# Design review: a minibinder for 2-amino-4-hydroxy-6-hydroxymethyldihydropteridine diphosphokinase

The target is 2-amino-4-hydroxy-6-hydroxymethyldihydropteridine diphosphokinase from Actinomycetota.

Target sequence: MTDPQASSSAARAPVEVALSLGANLGERLAALQRAIDVITADPAVQAVSVSAVYETDPVGGPEQPDYLNAVLLIRTTLVPVEVLALAHLAEQDLHRTREVRWGARTLDVDVINYGDIVSDDPALTLPHPRAAERAFVLIPLLDAAGDAGLAGIPTPASKLLAALPTADVAGVRRREDLALTIDTRA

Starting binder sequence: MSEKQRYYSEMVRGLLAYYERKMPEHADELAEILAAWERGEADRQLELLDRLEPDFDNSYIAELVERFRQ

Predicted complex (target, then binder):
């Protein structure tokens, strides 16, 4: 069960995966909900929990609209490359099936961890190389998964947050008026 | 093929096979794309994928192919 490259045999034990979701353009909440719906529609995926919705100051650039951020926790029998493919499909769903054309992305779906698997591959880095440095990941992660840590990120999120600049943490604000939904029944 | 190339080849194959299952409306085309990849025709595979949906973003597959070639 710890072999990430296990065969494609049908009976794998499920693995817990945390996904970070972000949207900063257009109908931001609807984009997050659509990504959740796409991800959890896969029969190999079970939704476990979803965080509250957070509004986040944009990082690393000229003035941009604020992000909405959330974390989705799932359990899945998909292998790591399939989880990345599913995240990719969720990001693209608005472009593929809707009026939106190629251009700046309005939705990001990042894989935070895949169980306790560690990978140094630049195309499949696990755990996510910057999740522990991002308040907009850590705050919703604490909400969705609690402070015990993730299998692949053993340091508690509260401890990681304490090490971040106060401004980064202050830039992440809970949106009590917004909610995301999951169906936890398989 | 090097161990690195083998690794990225398996990732591309896995991704294309997964997309084939997830997009049944394109299953025949994705099967052709996977077959081109299996024959070592990386440029042909990307060309076919680009034609599948003009608005489909194949940037992740293209990144994997680039790493395969390095």
């Amino acid at each position: 069960m710890t072999d990430p490259q296990a065969s494609s045999s049908a009976a794998r034990a499920p693995v817990e995966v945390a996904l970070s979701l972000g949207a900063n353009l257009g109908e931001r909440l609807a984009a997050l909900q659509r990504a959740i719906d796409v991800i959890t529609a896969d029969p190999a995926v079970q939704a476990v929990s979803v965080s509250a919705v957070y509004e986040t100051d944009p990082v690393g650039g000229p003035e941009q609209p604020d992000y909405l951020n959330a974390v989705l926790l799932i359990r899945t029998t998909l292998v790591p490359v399939e989880v990345l493919a599913l995240a990719h499909l969720a990001e693209q769903d608005l472009h593929r099936t809707r009026e939106v054309r190629w251009g700046a992305r309005t939705l990001d779906v990042d894989v935070i961890n895949y169980g306790d698997i560690v990978s140094d591959d630049p195309a499949l880095t696990l755990p996510h190389p910057r999740a522990a440095e991002r308040a907009f990941v850590l705050i919703p992660l604490l909400d969705a998964a609690g402070d015990a840590g993730l299998a692949g990120i053993p340091t508690p999120a509260s401890k990681l947050l304490a090490a971040l600049p106060t401004a980064d943490v202050a830039g992440v604000r809970r949106r009590e008026d917004l909610a995301l939904t999951i169906d936890t029944r398989a | 093929m090097s161990e690195k190339q083998r690794y990225y080849s398996e990732m591309v194959r896995g991704l294309l096979a997964y997309y084939e299952r997830k997009m049944p409306e394109h299953a025949d085309e994705l099967a052709e794309i996977l077959a081109a990849w299996e024959r070592g025709e990386a440029d042909r595979q990307l060309e076919l994928l680009d034609r599948l949906e003009p608005d489909f973003d194949n940037s992740y597959i293209a990144e994997l192919v680039e790493r395969f070639r390095q």

All structures and outcomes here are computed predictions, and none has been tested experimentally.

## Trial 1: p.Arg21Lys, p.Glu25Trp, p.Phe56Tyr, p.Asp57Ala

Binder Arg21, in helix 1, forms a salt bridge with target Glu82. In the binder's loops, Glu25 pairs with target Arg96, Phe56 grazes target Gln92, and Asp57 lies against target Gln92 and Trp102, making a backbone hydrogen bond to the former.

Together, the edits are expected to reduce affinity sharply. No reliable binding pose emerges. Losing the charge at position 25 may contribute, but the effects cannot be separated.

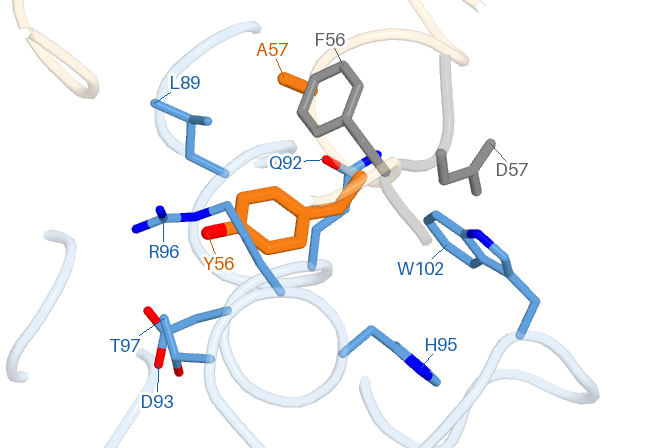
Edits p.Asp57Ala and p.Phe56Tyr, overlaid on the earlier pose, with old side chains gray, new ones orange and target residues, including Gln92, Arg96 and Trp102, blue. These views use one predicted model apiece and draw its polar contacts as dashes; a bond that most other predictions lack is treated as absent in the text.

## Trial 2: p.Arg21Tyr

The binder arginine that pairs with target Glu82 now changes alone, to tyrosine.

This is expected to reduce affinity greatly, so the starting design remains the incumbent. The variant cannot be placed with confidence, plausibly because a neutral ring cannot replace the salt bridge.

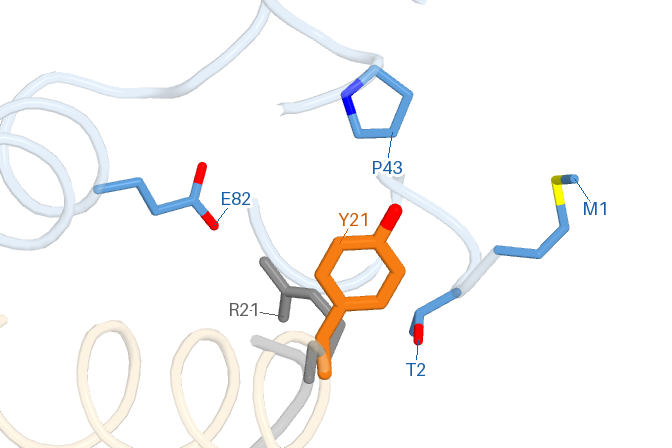
Edit p.Arg21Tyr with target Met1, Thr2, Pro43 and Glu82.

## Trial 3: p.Leu15Phe

Binder Leu15, which rests on target Ala85 from helix 1, becomes phenylalanine.

The edit is expected to enhance affinity greatly, and this variant becomes the incumbent. Phe15 reaches target Val81, Leu84, Ala85 and His88, while binder Tyr18 gains contact with target Leu78 and Leu89. The broad ring probably covers this mostly nonpolar helical face more fully than leucine does.

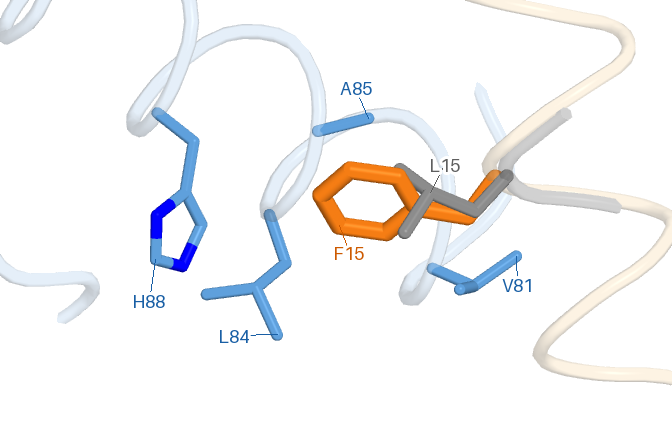
Edit p.Leu15Phe with target Val81, Leu84, Ala85 and His88.

## Trial 4: p.Phe15Met, p.Tyr19Phe, p.Ala42Thr, p.Glu53Phe

Binder Phe15 covers the patch just described, and Tyr19, a turn along, meets target Ala85 and Leu89. Binder Ala42 in helix 3 has no stable contact, and loop residue Glu53 brushes target Arg96.

The combination is expected to reduce affinity substantially. Without a dependable pose, new contacts are unknown. Removing the ring at position 15 is one possible cause.

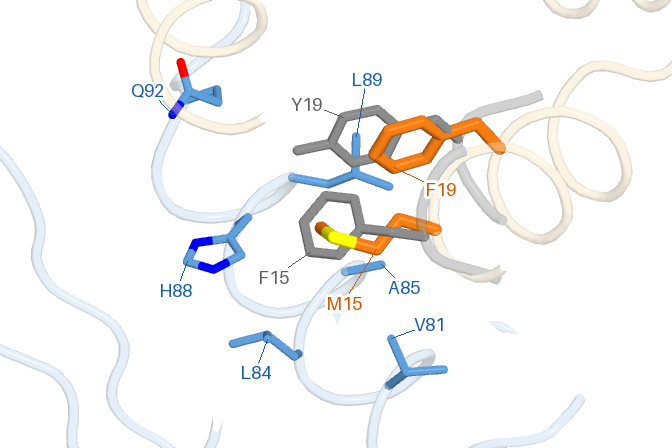
Edits p.Phe15Met and p.Tyr19Phe near target Val81, Ala85, His88 and Leu89.

## Trial 5: p.Tyr18His, p.Lys22Glu, p.Glu53Asp, p.Glu63Lys

In binder helix 1, Tyr18 hydrogen-bonds to target Asp42 and contacts target Leu78, Glu82, Ala85, Leu86 and Leu89. Binder Lys22 forms a salt bridge with that aspartate and also touches Leu89. Binder Glu53 skims target Arg96, and Glu63 in helix 4 skims target Pro122 and Ala123.

These edits are expected to reduce affinity markedly. The pose is uncertain. Glu22 would put a negative charge near target Asp42, so repulsion is a reasonable suspect, though it is not tested alone.

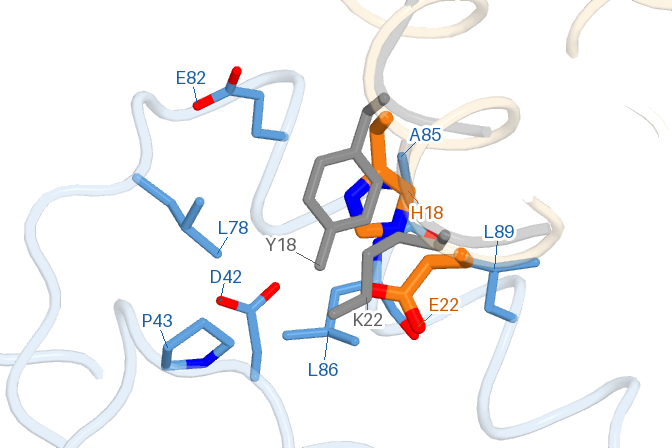
Edits p.Tyr18His and p.Lys22Glu, overlaid on the earlier pose, near target Asp42, Glu82, Leu86 and Leu89.

## Trial 6: p.Phe56Met

Methionine replaces binder Phe56, a loop residue that lies against target Gln92 in the incumbent.

Predicted affinity is essentially unchanged, and the edit is not kept. Met56 still meets the same glutamine, suggesting that this contact needs no aromatic ring.

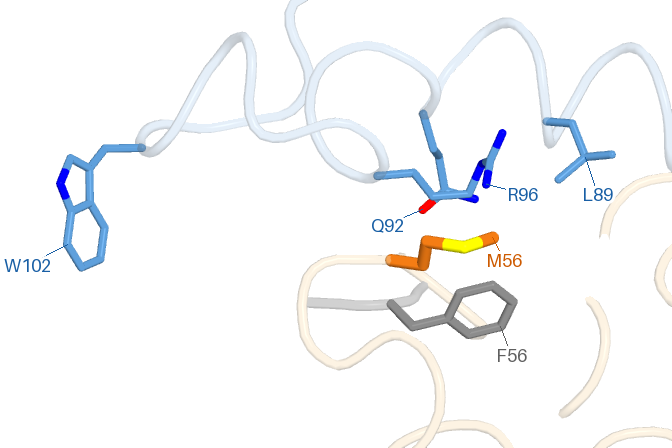
Edit p.Phe56Met with target Leu89, Gln92, Arg96 and Trp102.

## Trial 7: p.Phe15Ile, p.Glu53Phe, p.Leu64Val, p.Arg67Val

Binder Phe15 spans target Val81, Leu84, Ala85 and His88, while binder Glu53 grazes target Arg96. In binder helix 4, Leu64 just reaches target Ala123 and Arg67 rests on target Pro122.

The set is expected to reduce affinity steeply. The binder shifts: Ile15 retains only target Val81, Phe53 skims target Leu89 and Gln92, and neither new valine holds a contact. Binder Tyr8, Met11 and Met23 lose packing against target Asp121, Leu124 and Arg96, respectively. Isoleucine may be too short for the patch, although the other edits could share responsibility.

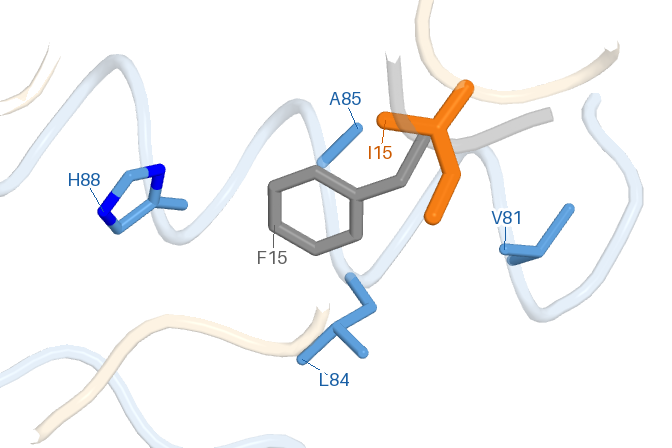
Edit p.Phe15Ile with target Val81, Leu84, Ala85 and His88.

## Trial 8: p.Tyr8Asn, p.Glu53Gln, p.Phe56Trp, p.Asp57Asn

Binder Tyr8, in helix 1, leans on target Asp121 and hydrogen-bonds to it. In the binder loop, Glu53 brushes target Arg96, Phe56 meets target Gln92, and Asp57 combines its backbone bond to that glutamine with a salt bridge to target Arg105.

These changes are expected to reduce affinity considerably. The pose moves, Asn8 and Gln53 make no lasting contact, and binder Tyr18 leaves target Leu89. Trp56 and Asn57 still engage target Gln92, but the salt bridge is gone. Losing polar anchors at two separate sites may explain the result.

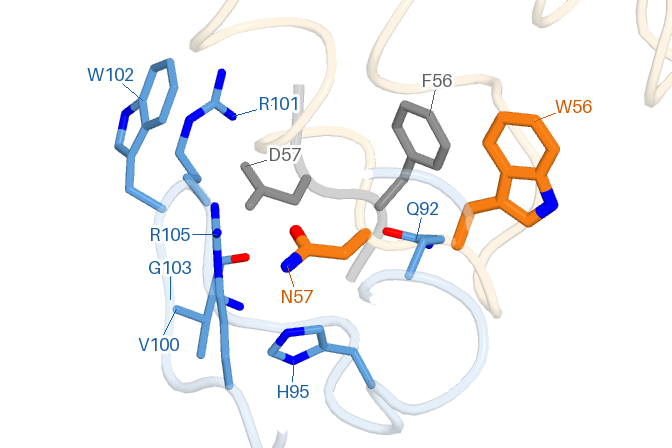
Edits p.Asp57Asn and p.Phe56Trp near target Gln92, His95, Trp102 and Arg105.

## Trial 9: p.Tyr18Leu

Leucine replaces binder Tyr18, which bonds to target Asp42 and lies across target Leu78, Glu82, Ala85, Leu86 and Leu89.

On its own, this edit is expected to reduce affinity severely. No convincing pose is found. Hydrophobicity alone appears insufficient here, though the trial cannot distinguish loss of the ring from loss of the hydroxyl.

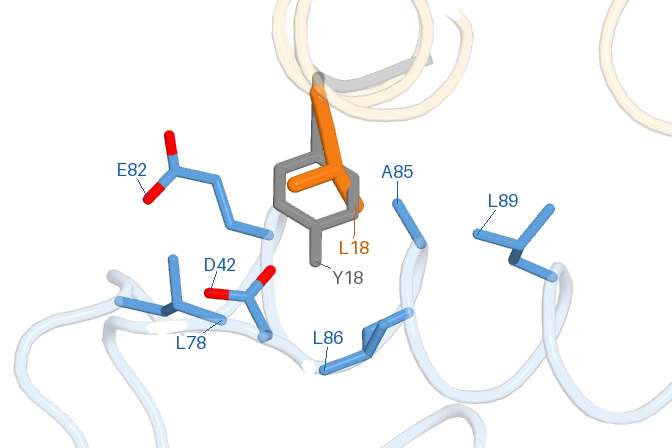
Edit p.Tyr18Leu near target Asp42, Leu78, Glu82 and Leu86.

## Trial 10: p.Gly14Val

Binder Gly14, in helix 1 and only faintly touching target Val81, becomes valine.

The change is expected to enhance affinity and joins the incumbent. Val14 sits against target Val81 and Glu82, probably filling space that glycine leaves empty beside binder Phe15.

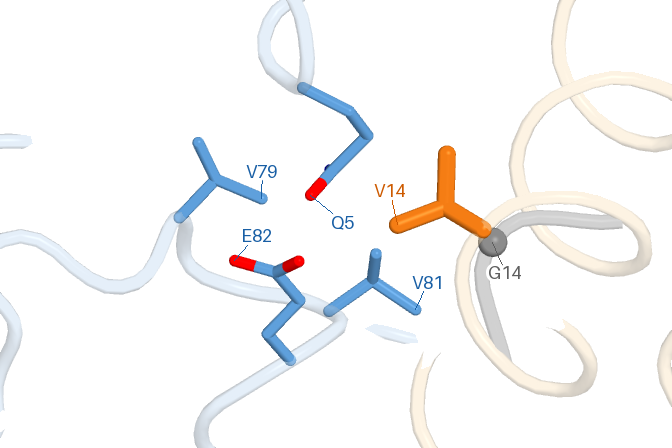
Edit p.Gly14Val with target Gln5, Val79, Val81 and Glu82.

## Trial 11: p.Gln5Ala, p.Ser9Arg, p.Lys22Arg, p.Ala27Arg

Binder Gln5 and Ser9 in helix 1 and Ala27 in helix 2 have no persistent target contacts. Binder Lys22 pairs with target Asp42 and touches target Leu89.

The group is expected to enhance affinity, and all four edits carry forward. Arg22 keeps both interactions, adds packing against target Asp42 and hydrogen-bonds to the backbone of target Val38. Binder Tyr18 also settles against that aspartate, while the other edited residues still lack stable contacts. Arginine's several hydrogen-bond donors offer a plausible explanation, but no variant isolates its effect.

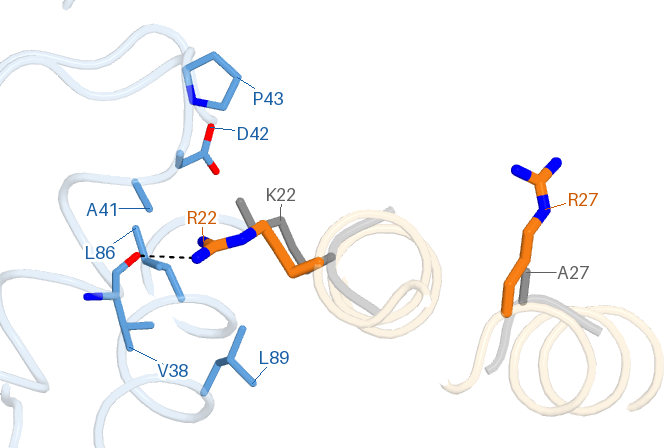
Edits p.Lys22Arg and p.Ala27Arg, shown with target Val38, Asp42 and Leu89.

## Trial 12: p.Met11Leu, p.Tyr19Met, p.Met23Tyr, p.Tyr60His

From binder helix 1, Met11 contacts target Val81 and Leu124, and Tyr19 contacts target Ala85. Binder loop residue Met23 meets target Leu89 and Arg96. Binder Tyr60, in helix 4, lies on target Leu84, His88 and Ala123, hydrogen-bonding to the alanine's backbone.

Replacing all four is expected to reduce affinity drastically. No trustworthy pose remains, so the contacts cannot show which change matters.

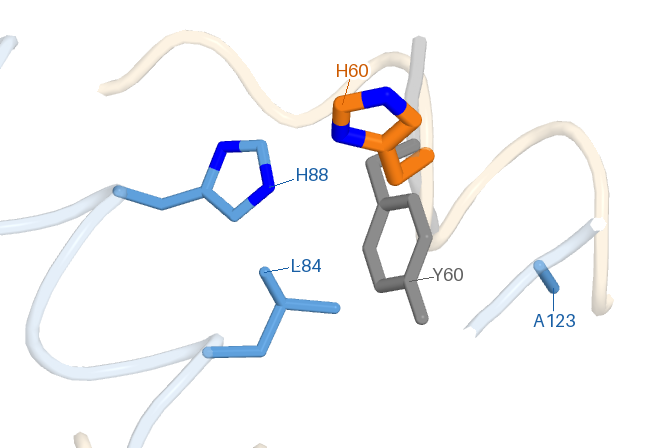
Edit p.Tyr60His, overlaid on the earlier pose, with target Leu84, His88 and Ala123.

## Trial 13: p.Asp57Glu

Binder Asp57, whose backbone bonds to target Gln92, gains one methylene while keeping its charge.

Conservative as it looks, the edit is expected to reduce affinity sharply. Glu57 holds no stable contact. Binder Glu25 and Glu53 lose their interactions with target Arg96, and binder Asp55 leaves target His95. The shorter aspartate may support a loop shape on which these contacts depend.

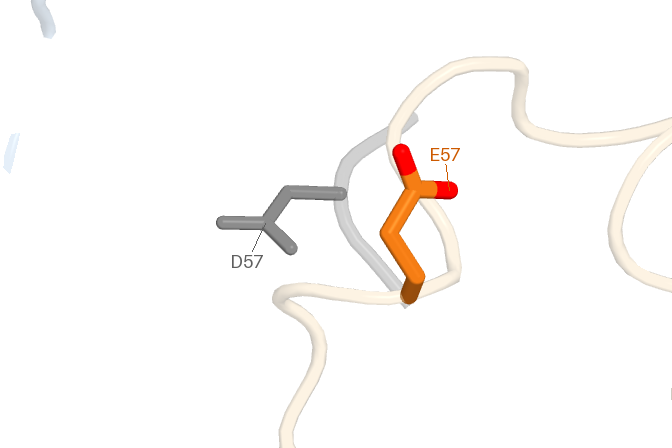
Edit p.Asp57Glu, with the old binder overlaid on the new pose and no target residue near enough to draw.

## Trial 14: p.Phe56Met

Methionine is tried again at binder Phe56, which now rests on both Gln92 and Arg96 of the target.

The edit is expected to leave affinity about the same, and the incumbent stands. Met56 only grazes target Gln92, and binder Asp55 loses target His95, so these contacts seem to contribute little.

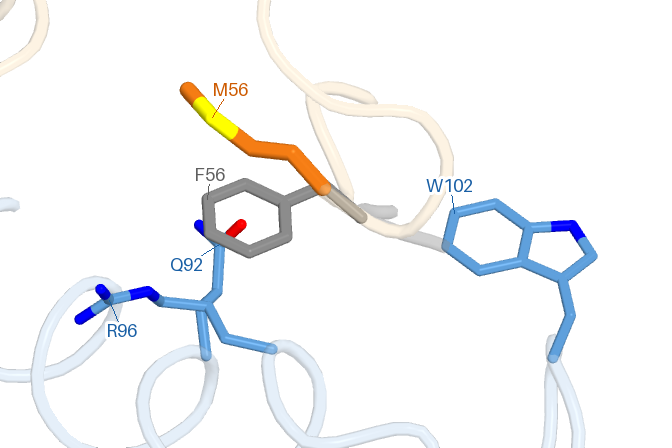
Edit p.Phe56Met with target Gln92, Arg96 and Trp102.

## Trial 15: p.Phe15Asp, p.Tyr18Phe, p.Arg22His, p.Leu64Tyr

Binder Phe15 currently covers target Val81, Ala85 and His88. Binder Tyr18 and Arg22 both bond to target Asp42, with the arginine also reaching target Val38 and Leu89. Binder Leu64 brushes target Ala123.

This combination is expected to reduce affinity greatly. In a shifted pose, Asp15 touches target Ala85 and hydrogen-bonds to target His88. Phe18 and His22 retain some packing but lose target Asp42, and Tyr64 finds no steady partner. Binder Met11 trades target Leu124 for Leu84, binder Tyr19 gains target His88 and Gln92, and binder Tyr8 loses target Asp121. The new contacts probably cannot offset the lost polar bonds and a charge placed on a mostly nonpolar patch.

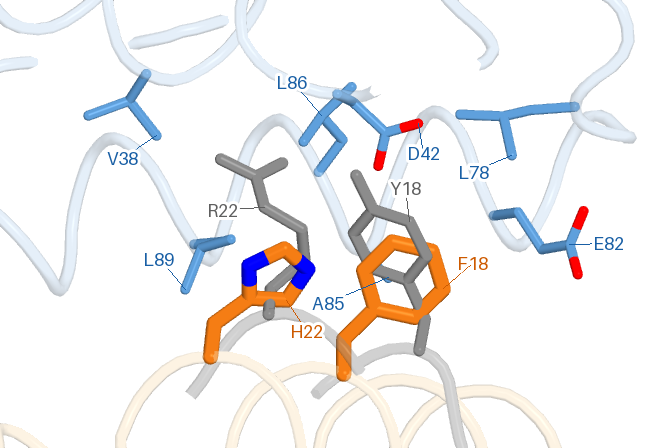
Edits p.Tyr18Phe and p.Arg22His near target Val38, Asp42, Glu82 and Leu89.

## The resulting design

The best design is the incumbent from trial 11, carrying p.Gln5Ala, p.Ser9Arg, p.Gly14Val, p.Leu15Phe, p.Lys22Arg and p.Ala27Arg. Together they are expected to enhance affinity greatly over the start, and the interface is modelled with confidence.

Final binder sequence: MSEKARYYREMVRVFLAYYERRMPEHRDELAEILAAWERGEADRQLELLDRLEPDFDNSYIAELVERFRQ

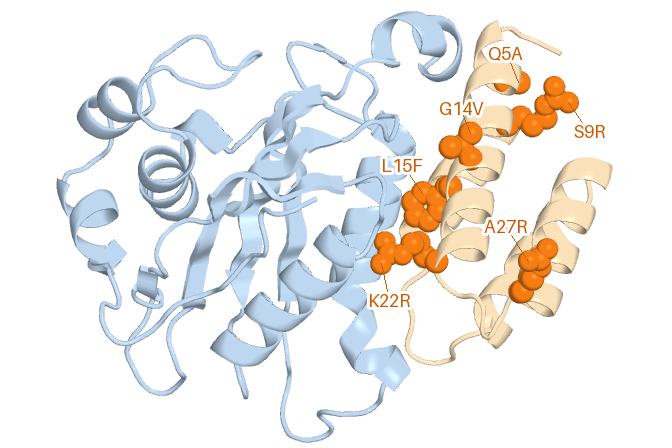
The final complex, with the target pale blue, the binder pale orange and side chains that differ from the start as orange spheres.

## What the predictions favor

The predictions favor a binder helix that covers the target face around Val81, Ala85 and His88, with phenylalanine at binder position 15, a compact nonpolar valine at 14 and tyrosine at 18. Positive binder residues flank this patch: Arg21 pairs with target Glu82 and Arg22 with target Asp42, though the preference for arginine over lysine at 22 rests on a grouped trial. In the binder loop, aspartate is favored at 57, while 56 accepts phenylalanine or methionine.

Binder Tyr7, Tyr8, Met11, Tyr60 and Arg67 engage the target loop from Asp121 to Leu124, and binder Glu25 pairs with target Arg96. These seem worth preserving, although none is tested alone.

The clearest things to avoid, according to the predictions, are leucine at binder position 18, tyrosine at 21 and glutamate at 57. Every trial that changes several contacting residues at once is also expected to reduce affinity greatly.